# Mutating a minibinder against an Alteribacter ferritin-like domain-containing protein

Target sequence: MYNSTLQLTEGINPEQINNIARAMNVEYTSIFCLETLAQLAPSLEERERILAIRADEFRHYRMFAELYFNLTGREHTPQMIAVCSNLYERGLKEAFFNKQNNVAEYLNAAEQADVPAVRNSFRRASWDEQNHGVWLLYLLTNR

Starting 75-residue minibinder: MSREEIEAELLELLQRMVANGGPEVLNAFAQAFFESPDSAEEFEEVFFKYAPDPSEEQREDFRRLADLALRIRRQ

Backbone model:
Amino acid sequence: MYNSTLQLTEGINPEQINNIARAMNVEYTSIFCLETLAQLAPSLEERERILAIRADEFRHYRMFAELYFNLTGREHTPQMIAVCSNLYERGLKEAFFNKQNNVAEYLNAAEQADVPAVRNSFRRASWDEQNHGVWLLYLLTNR
Amino acid sequence: MSREEIEAELLELLQRMVANGGPEVLNAFAQAFFESPDSAEEFEEVFFKYAPDPSEEQREDFRRLADLALRIRRQ
């Protein structure tokens, strides 16, 4: 049977499937880089905030993985798309700007989605990324 | 004003800035902050470099954020 999942998704913008796979790579990378930052954090308070952000990224990853499988019938193997910084302040700055970029990218992905579950998931993830950006900048201003 | 009060207002203003102006205005504040300005006027000059057309409300929020950020830095 030639790719019956694609036939079942006929009329669905195929870019949303590519956007989900890209988001899985982003979330996967963030999970590892935030773990690195948490290990470098100079206080328990900073570490706990970073791990709370990481927990949200893990939830995003699983959400996108489920969407990918539901639409394609296949699993996407996530890829690291960045090298994690081993310097705390630099890593915080990179995480902040990465979150700000993700806000825009996830809103764009939501606009390209014509499956309601995909659109809503990207909107929620974008909102969460903006909240994470605020917290990361807050940590940076308290340095 | 205590450090805790400054930090709480700073967080609230960052959240409001993002709610009103989105990520671009927050990015502009962050870039200005990272250039380490010594006064609120210098802070605003650098902010305009990254966000050249702020609304009056965004200017007011930015001025307050800049003041709070400079107070924390000086403590």

The site on this ferritin-like protein was a helical surface facing the binder's first two helices. The target offered aromatic and aliphatic residues (Phe96, Phe97, Val134, Trp135, Leu137, Tyr138, Leu140) alongside polar ones (Lys93, Gln100, Gln130, Thr141, Asn142). All structures and binding outcomes here were computed predictions, not measurements. Each variant was built on, and compared with, the best design so far, called the reference.

## 1. p.Glu7Lys + p.Leu14Met

Put simply, this pair made the binder stick far more tightly in the prediction, and it became the reference. On binder helix 1, Lys7 kept the glutamate's contact with target Tyr138 and also reached Asn142. Met14 stayed against target Tyr138 while trading Val134 for Leu137. Either the charge reversal or the more flexible hydrophobic side chain could have driven the gain.

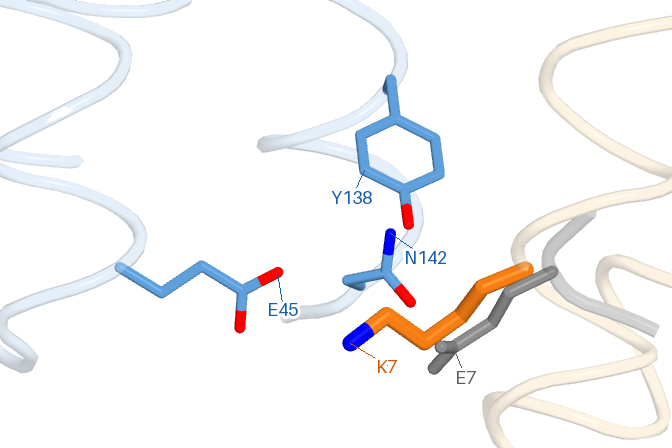
The p.Glu7Lys mutation, with the old side chain gray, the new one orange, and target Glu45, Tyr138 and Asn142 blue. In every panel, a dashed line is a polar contact in that particular model; a bond that most other predictions lack is treated as absent in the text.

## 2. p.Gln31Glu + p.Lys49Arg + p.Ile72Thr

The binder bearing these mutations was predicted to stick about as well as the reference, so none was kept. Binder residue 31 still lay against target Phe97, and residue 49 had no stable target contact before or after. Thr72 replaced a glancing contact with target Thr141 with a hydrogen bond to its backbone, for no net benefit.

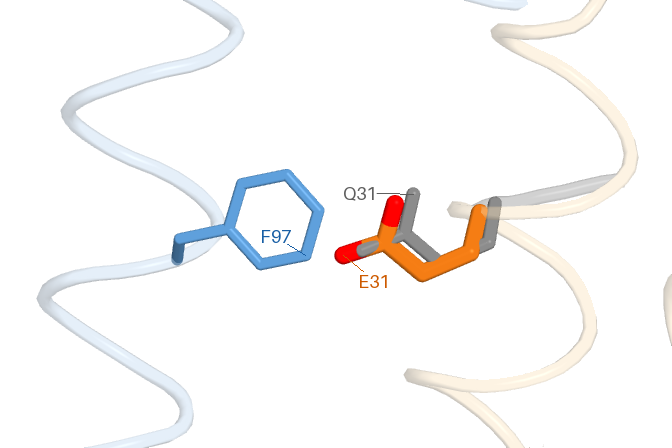
The p.Gln31Glu mutation beside target Phe97.

## 3. p.Lys7Val

Against the target, the p.Lys7Val variant performed far worse than the reference in the model and was dropped. Lysine had rested against target Tyr138 and Asn142, whereas the valine variant could not be placed reliably. Position 7 may need a long, polar side chain.

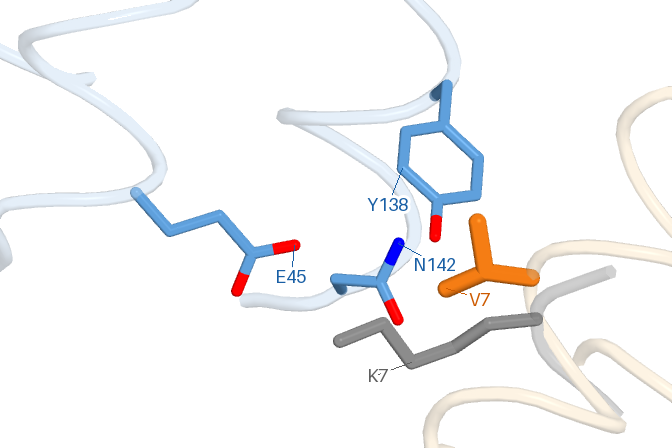
The p.Lys7Val variant laid onto the earlier pose, with target Glu45, Tyr138 and Asn142.

## 4. p.Phe33Val

In this binder, p.Phe33Val boosted predicted binding and was carried forward. Valine kept the contact with target Thr141, while binder Met14 gained target Val134 and binder Ile72 gained Asn142. Binder Gln31 and Phe34 lost their contacts with target Phe97 and Leu137, respectively. Removing the bulky ring perhaps let the helices settle more comfortably.

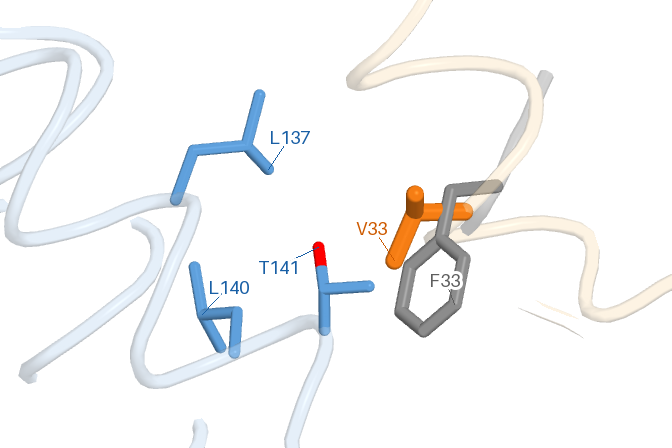
The p.Phe33Val mutation with target Leu137, Leu140 and Thr141.

## 5. p.Leu10Lys + p.Met14Glu + p.Phe34Glu

Put simply, this trio made the modelled binding far weaker, and it was discarded. Binder Lys10 formed hydrogen bonds to target Thr141 and Asn142, and binder Glu14 to the Tyr138 backbone. However, position 14 lost target Val134, and position 34 lost Phe96, Phe97 and Leu140, keeping only Lys93. The new bonds probably could not repay the cost of burying charges against a greasy surface.

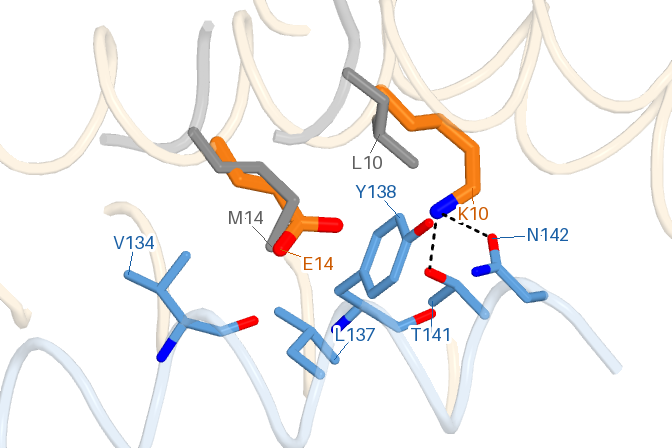
The p.Met14Glu and p.Leu10Lys mutations with target Val134, Leu137, Tyr138, Thr141 and Asn142.

## 6. p.Asn27Asp

The binder bearing p.Asn27Asp was predicted to stick better than the reference and replaced it. Both side chains hydrogen-bonded to target Gln100, and binder Leu26 now also met target Gly133. A carboxylate can be a stronger hydrogen-bond acceptor than an amide, though any such advantage probably depended on its surroundings.

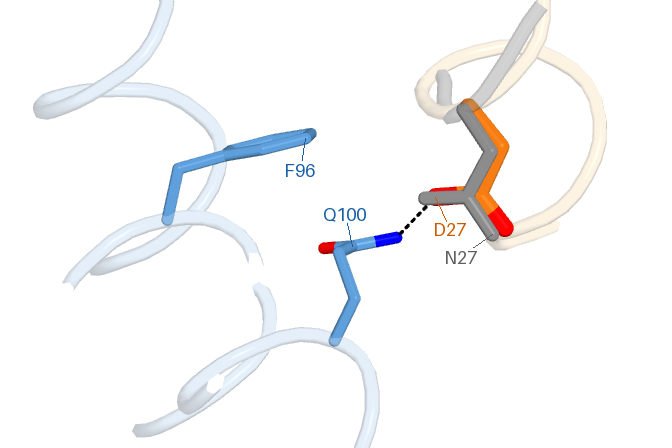
The p.Asn27Asp mutation with target Phe96 and Gln100.

## 7. p.Glu57Ser

Against the target, the p.Glu57Ser variant was computed to be on par with the reference and was not kept. Neither side chain at this helix 4 position engaged the target consistently. Binder Leu26 lost target Gly133 at no evident cost.

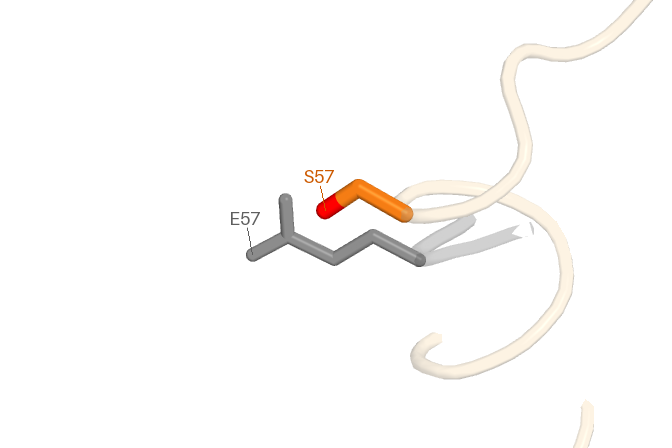
The p.Glu57Ser mutation, with no target residue close enough to draw.

## 8. p.Val18Ala

In this binder, p.Val18Ala reduced predicted binding, so the reference stood. Alanine still touched target Gln130 and added a hydrogen bond to it through its own backbone, while binder Leu26 again lost target Gly133. These contacts did not clearly explain the decline.

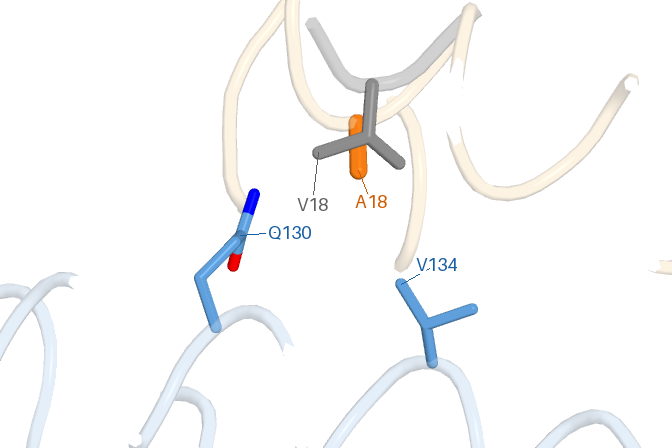
The p.Val18Ala mutation with target Gln130 and Val134.

## 9. p.Gln31Glu

Put simply, p.Gln31Glu alone was predicted to make the binder stick far less tightly, and it was rejected. Both side chains only grazed target Phe97, so contacts offered no explanation. The same mutation had been tolerated in variant 2. Perhaps its companions compensated there, or perhaps binder Asp27, now one helical turn away, made another negative charge costly.

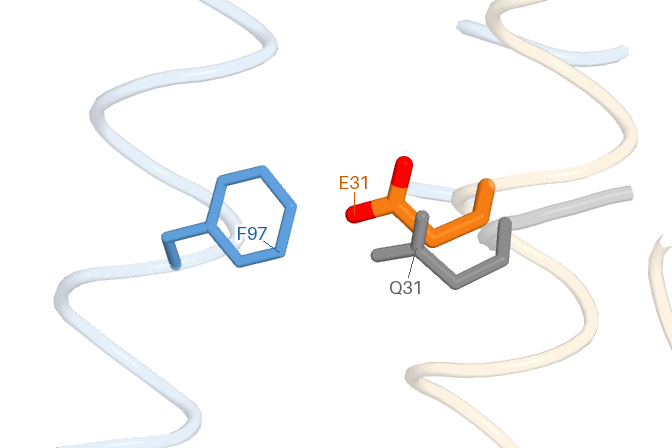
The p.Gln31Glu mutation near target Phe97.

## 10. p.Val18Ala + p.Pro23Arg + p.Phe34Tyr

The binder bearing these three mutations stuck better in the model and became the reference. Binder Ala18 stayed against target Gln130. Where Pro23 had bonded to target Gln100 through the binder backbone, Arg23 lay against that residue and hydrogen-bonded to its backbone. Tyr34 kept target Lys93 but left Phe97 and Leu140 for Glu89 and Arg90, a charged patch that plausibly suits a hydroxyl-bearing ring.

Binder Asp27 and Ala30 picked up target Phe97, and binder Phe29 gained Thr141, although binder Arg3 lost Asn142 and Leu26 lost Phe96. No single mutation could be credited, and Ala18 had been unfavorable alone.

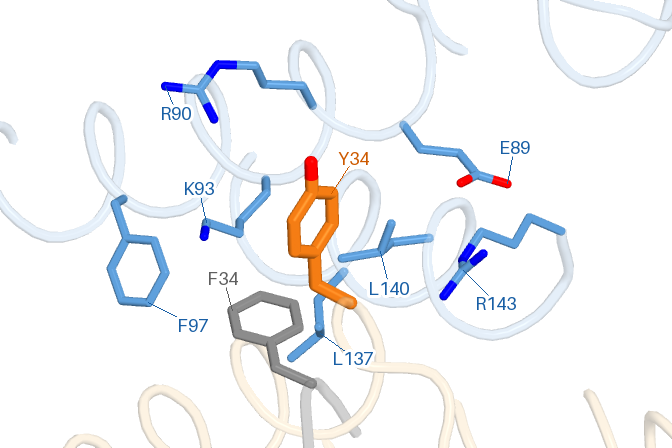
The p.Phe34Tyr mutation with target Glu89, Arg90, Lys93, Phe97, Leu137, Leu140 and Arg143.

## 11. p.Arg23Asn + p.Leu26Met + p.Val33Asn

Against the target, this variant was predicted to perform worse than the reference and was dropped. Binder Asn23 hydrogen-bonded to target Gln100 without arginine's packing, and Met26 added target Phe96. Asn33 bonded to target Thr141 but gave up Leu140, while binder Met14 lost Val134. The lost packing may have outweighed the gains.

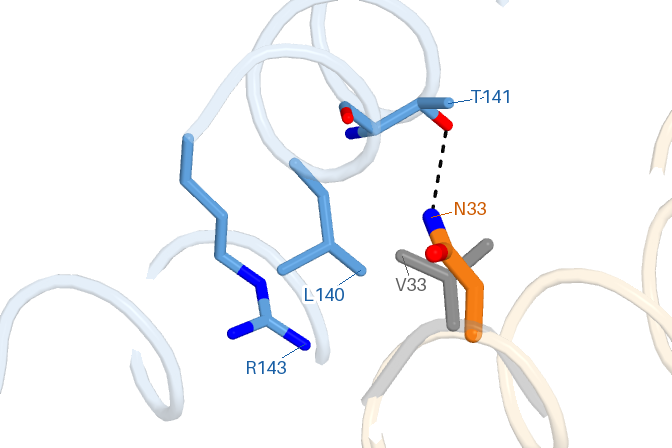
The p.Val33Asn mutation with target Leu140, Thr141 and Arg143.

## 12. p.Leu11Thr + p.Asp27His + p.Tyr34Glu

In this binder, the combination sharply reduced predicted binding and was discarded. No trustworthy pose emerged. Previously, binder Leu11 had covered target Trp135 and Tyr138, Asp27 had bonded to target Gln100, and Tyr34 had lain beside target Glu89. Lost hydrophobic cover and repulsion between glutamates were both plausible causes.

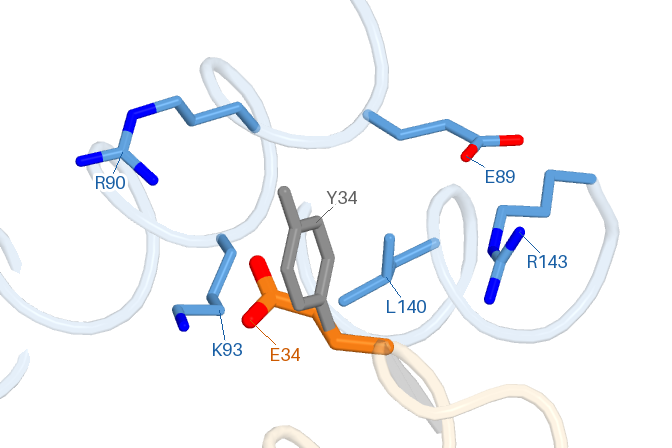
The p.Tyr34Glu mutation laid onto the earlier pose, with target Glu89, Arg90, Lys93, Leu140 and Arg143.

## 13. p.Lys7Gly + p.Ala69Leu

Put simply, this pair made the expected binding far weaker, and it was not kept. The pose shifted: binder residue 7 left target Tyr138 and Asn142 and merely brushed Phe96, while residue 69 went from skimming target Thr141 to skimming Gln130. Glycine may have removed an anchor and loosened helix 1, though the bulkier leucine could also have contributed.

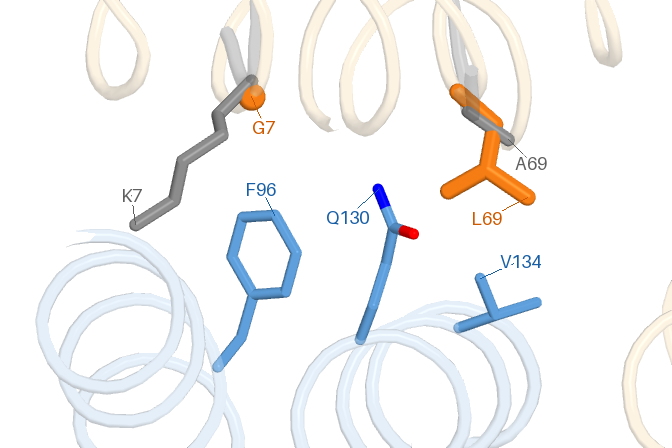
The p.Lys7Gly and p.Ala69Leu mutations, with the old binder laid onto the new pose beside target Phe96, Gln130 and Val134.

## 14. p.Asp27Asn

The binder bearing p.Asp27Asn was predicted to stick about as well as the reference, so Asp27 stayed. Asparagine preserved both the contact with target Phe97 and the hydrogen bond to Gln100. Aspartate's advantage in variant 6 apparently did not carry into this background.

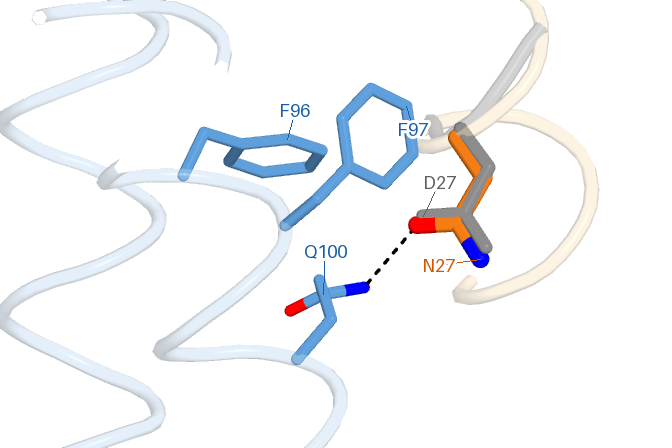
The p.Asp27Asn mutation with target Phe96, Phe97 and Gln100.

## 15. p.Val33Thr

Against the target, the p.Val33Thr variant performed on par with the reference in the model, and valine was retained. Threonine kept target Leu140 and exchanged the Thr141 contact for a hydrogen bond from its backbone to Arg143. Binder Tyr34 also gained target Leu140. Threonine's valine-like shape probably explained the tolerance.

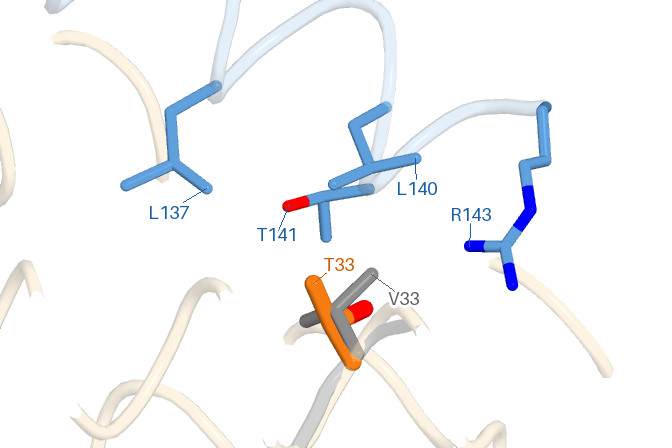
The p.Val33Thr mutation with target Leu137, Leu140, Thr141 and Arg143.

## 16. p.Ala18Glu + p.Ile72Gly

In this binder, the pair greatly reduced predicted binding and was rejected. Binder Ala18 had sat against target Gln130 and Ile72 had lightly touched target Asn142, but the variant gave no dependable pose. Glutamate may have crowded the interface, or glycine may have destabilized helix 4.

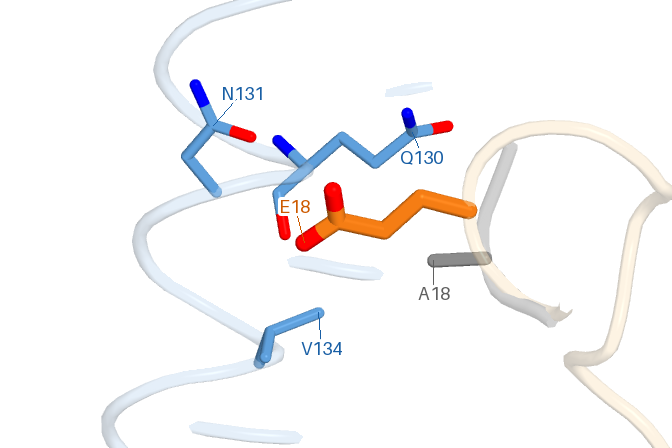
The p.Ala18Glu mutation laid onto the earlier pose, with target Gln130, Asn131 and Val134.

## What this target wants from a binder

The best design was variant 10, predicted to bind far better than the start, with a confidently modelled interface. It carried p.Glu7Lys + p.Leu14Met + p.Val18Ala + p.Pro23Arg + p.Asn27Asp + p.Phe33Val + p.Phe34Tyr.

Final sequence: MSREEIKAELLELMQRMAANGGREVLDAFAQAVYESPDSAEEFEEVFFKYAPDPSEEQREDFRRLADLALRIRRQ

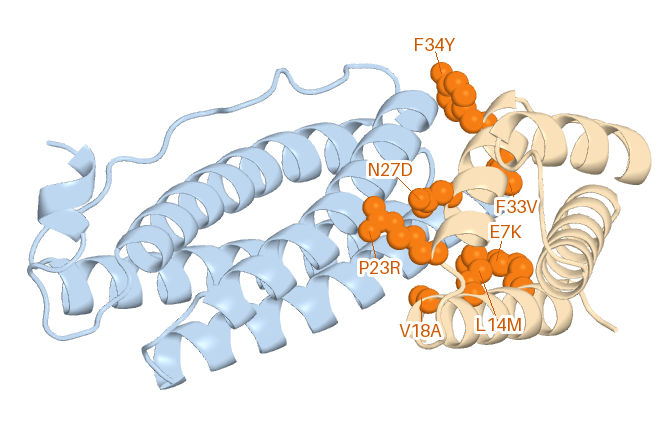
The final complex, with the target pale blue, the binder pale orange, and side chains that differ from the start as orange spheres.

On binder helix 1, the predictions favored lysine at position 7, reaching target Tyr138 and Asn142, and hydrophobic residues at 10, 11 and 14, covering target Val134, Trp135, Leu137, Tyr138 and Thr141.

On helix 2, they favored aspartate or asparagine at 27 to bond with target Gln100, a small branched residue at 33 beside target Leu140, and an aromatic ring at 34 near target Lys93. Binder Leu26, Phe29 and Ala30 completed the hydrophobic face. Ala18, Arg23 and Tyr34 were favored as a set.

The predictions disfavored shortening binder residue 7 and placing glutamate at 31 once Asp27 and Val33 were present. Combinations that put charges at 10, 14 and 34, or glycine into the helices, also fared poorly. Extra hydrogen bonds did not rescue variants that gave up much of their hydrophobic packing.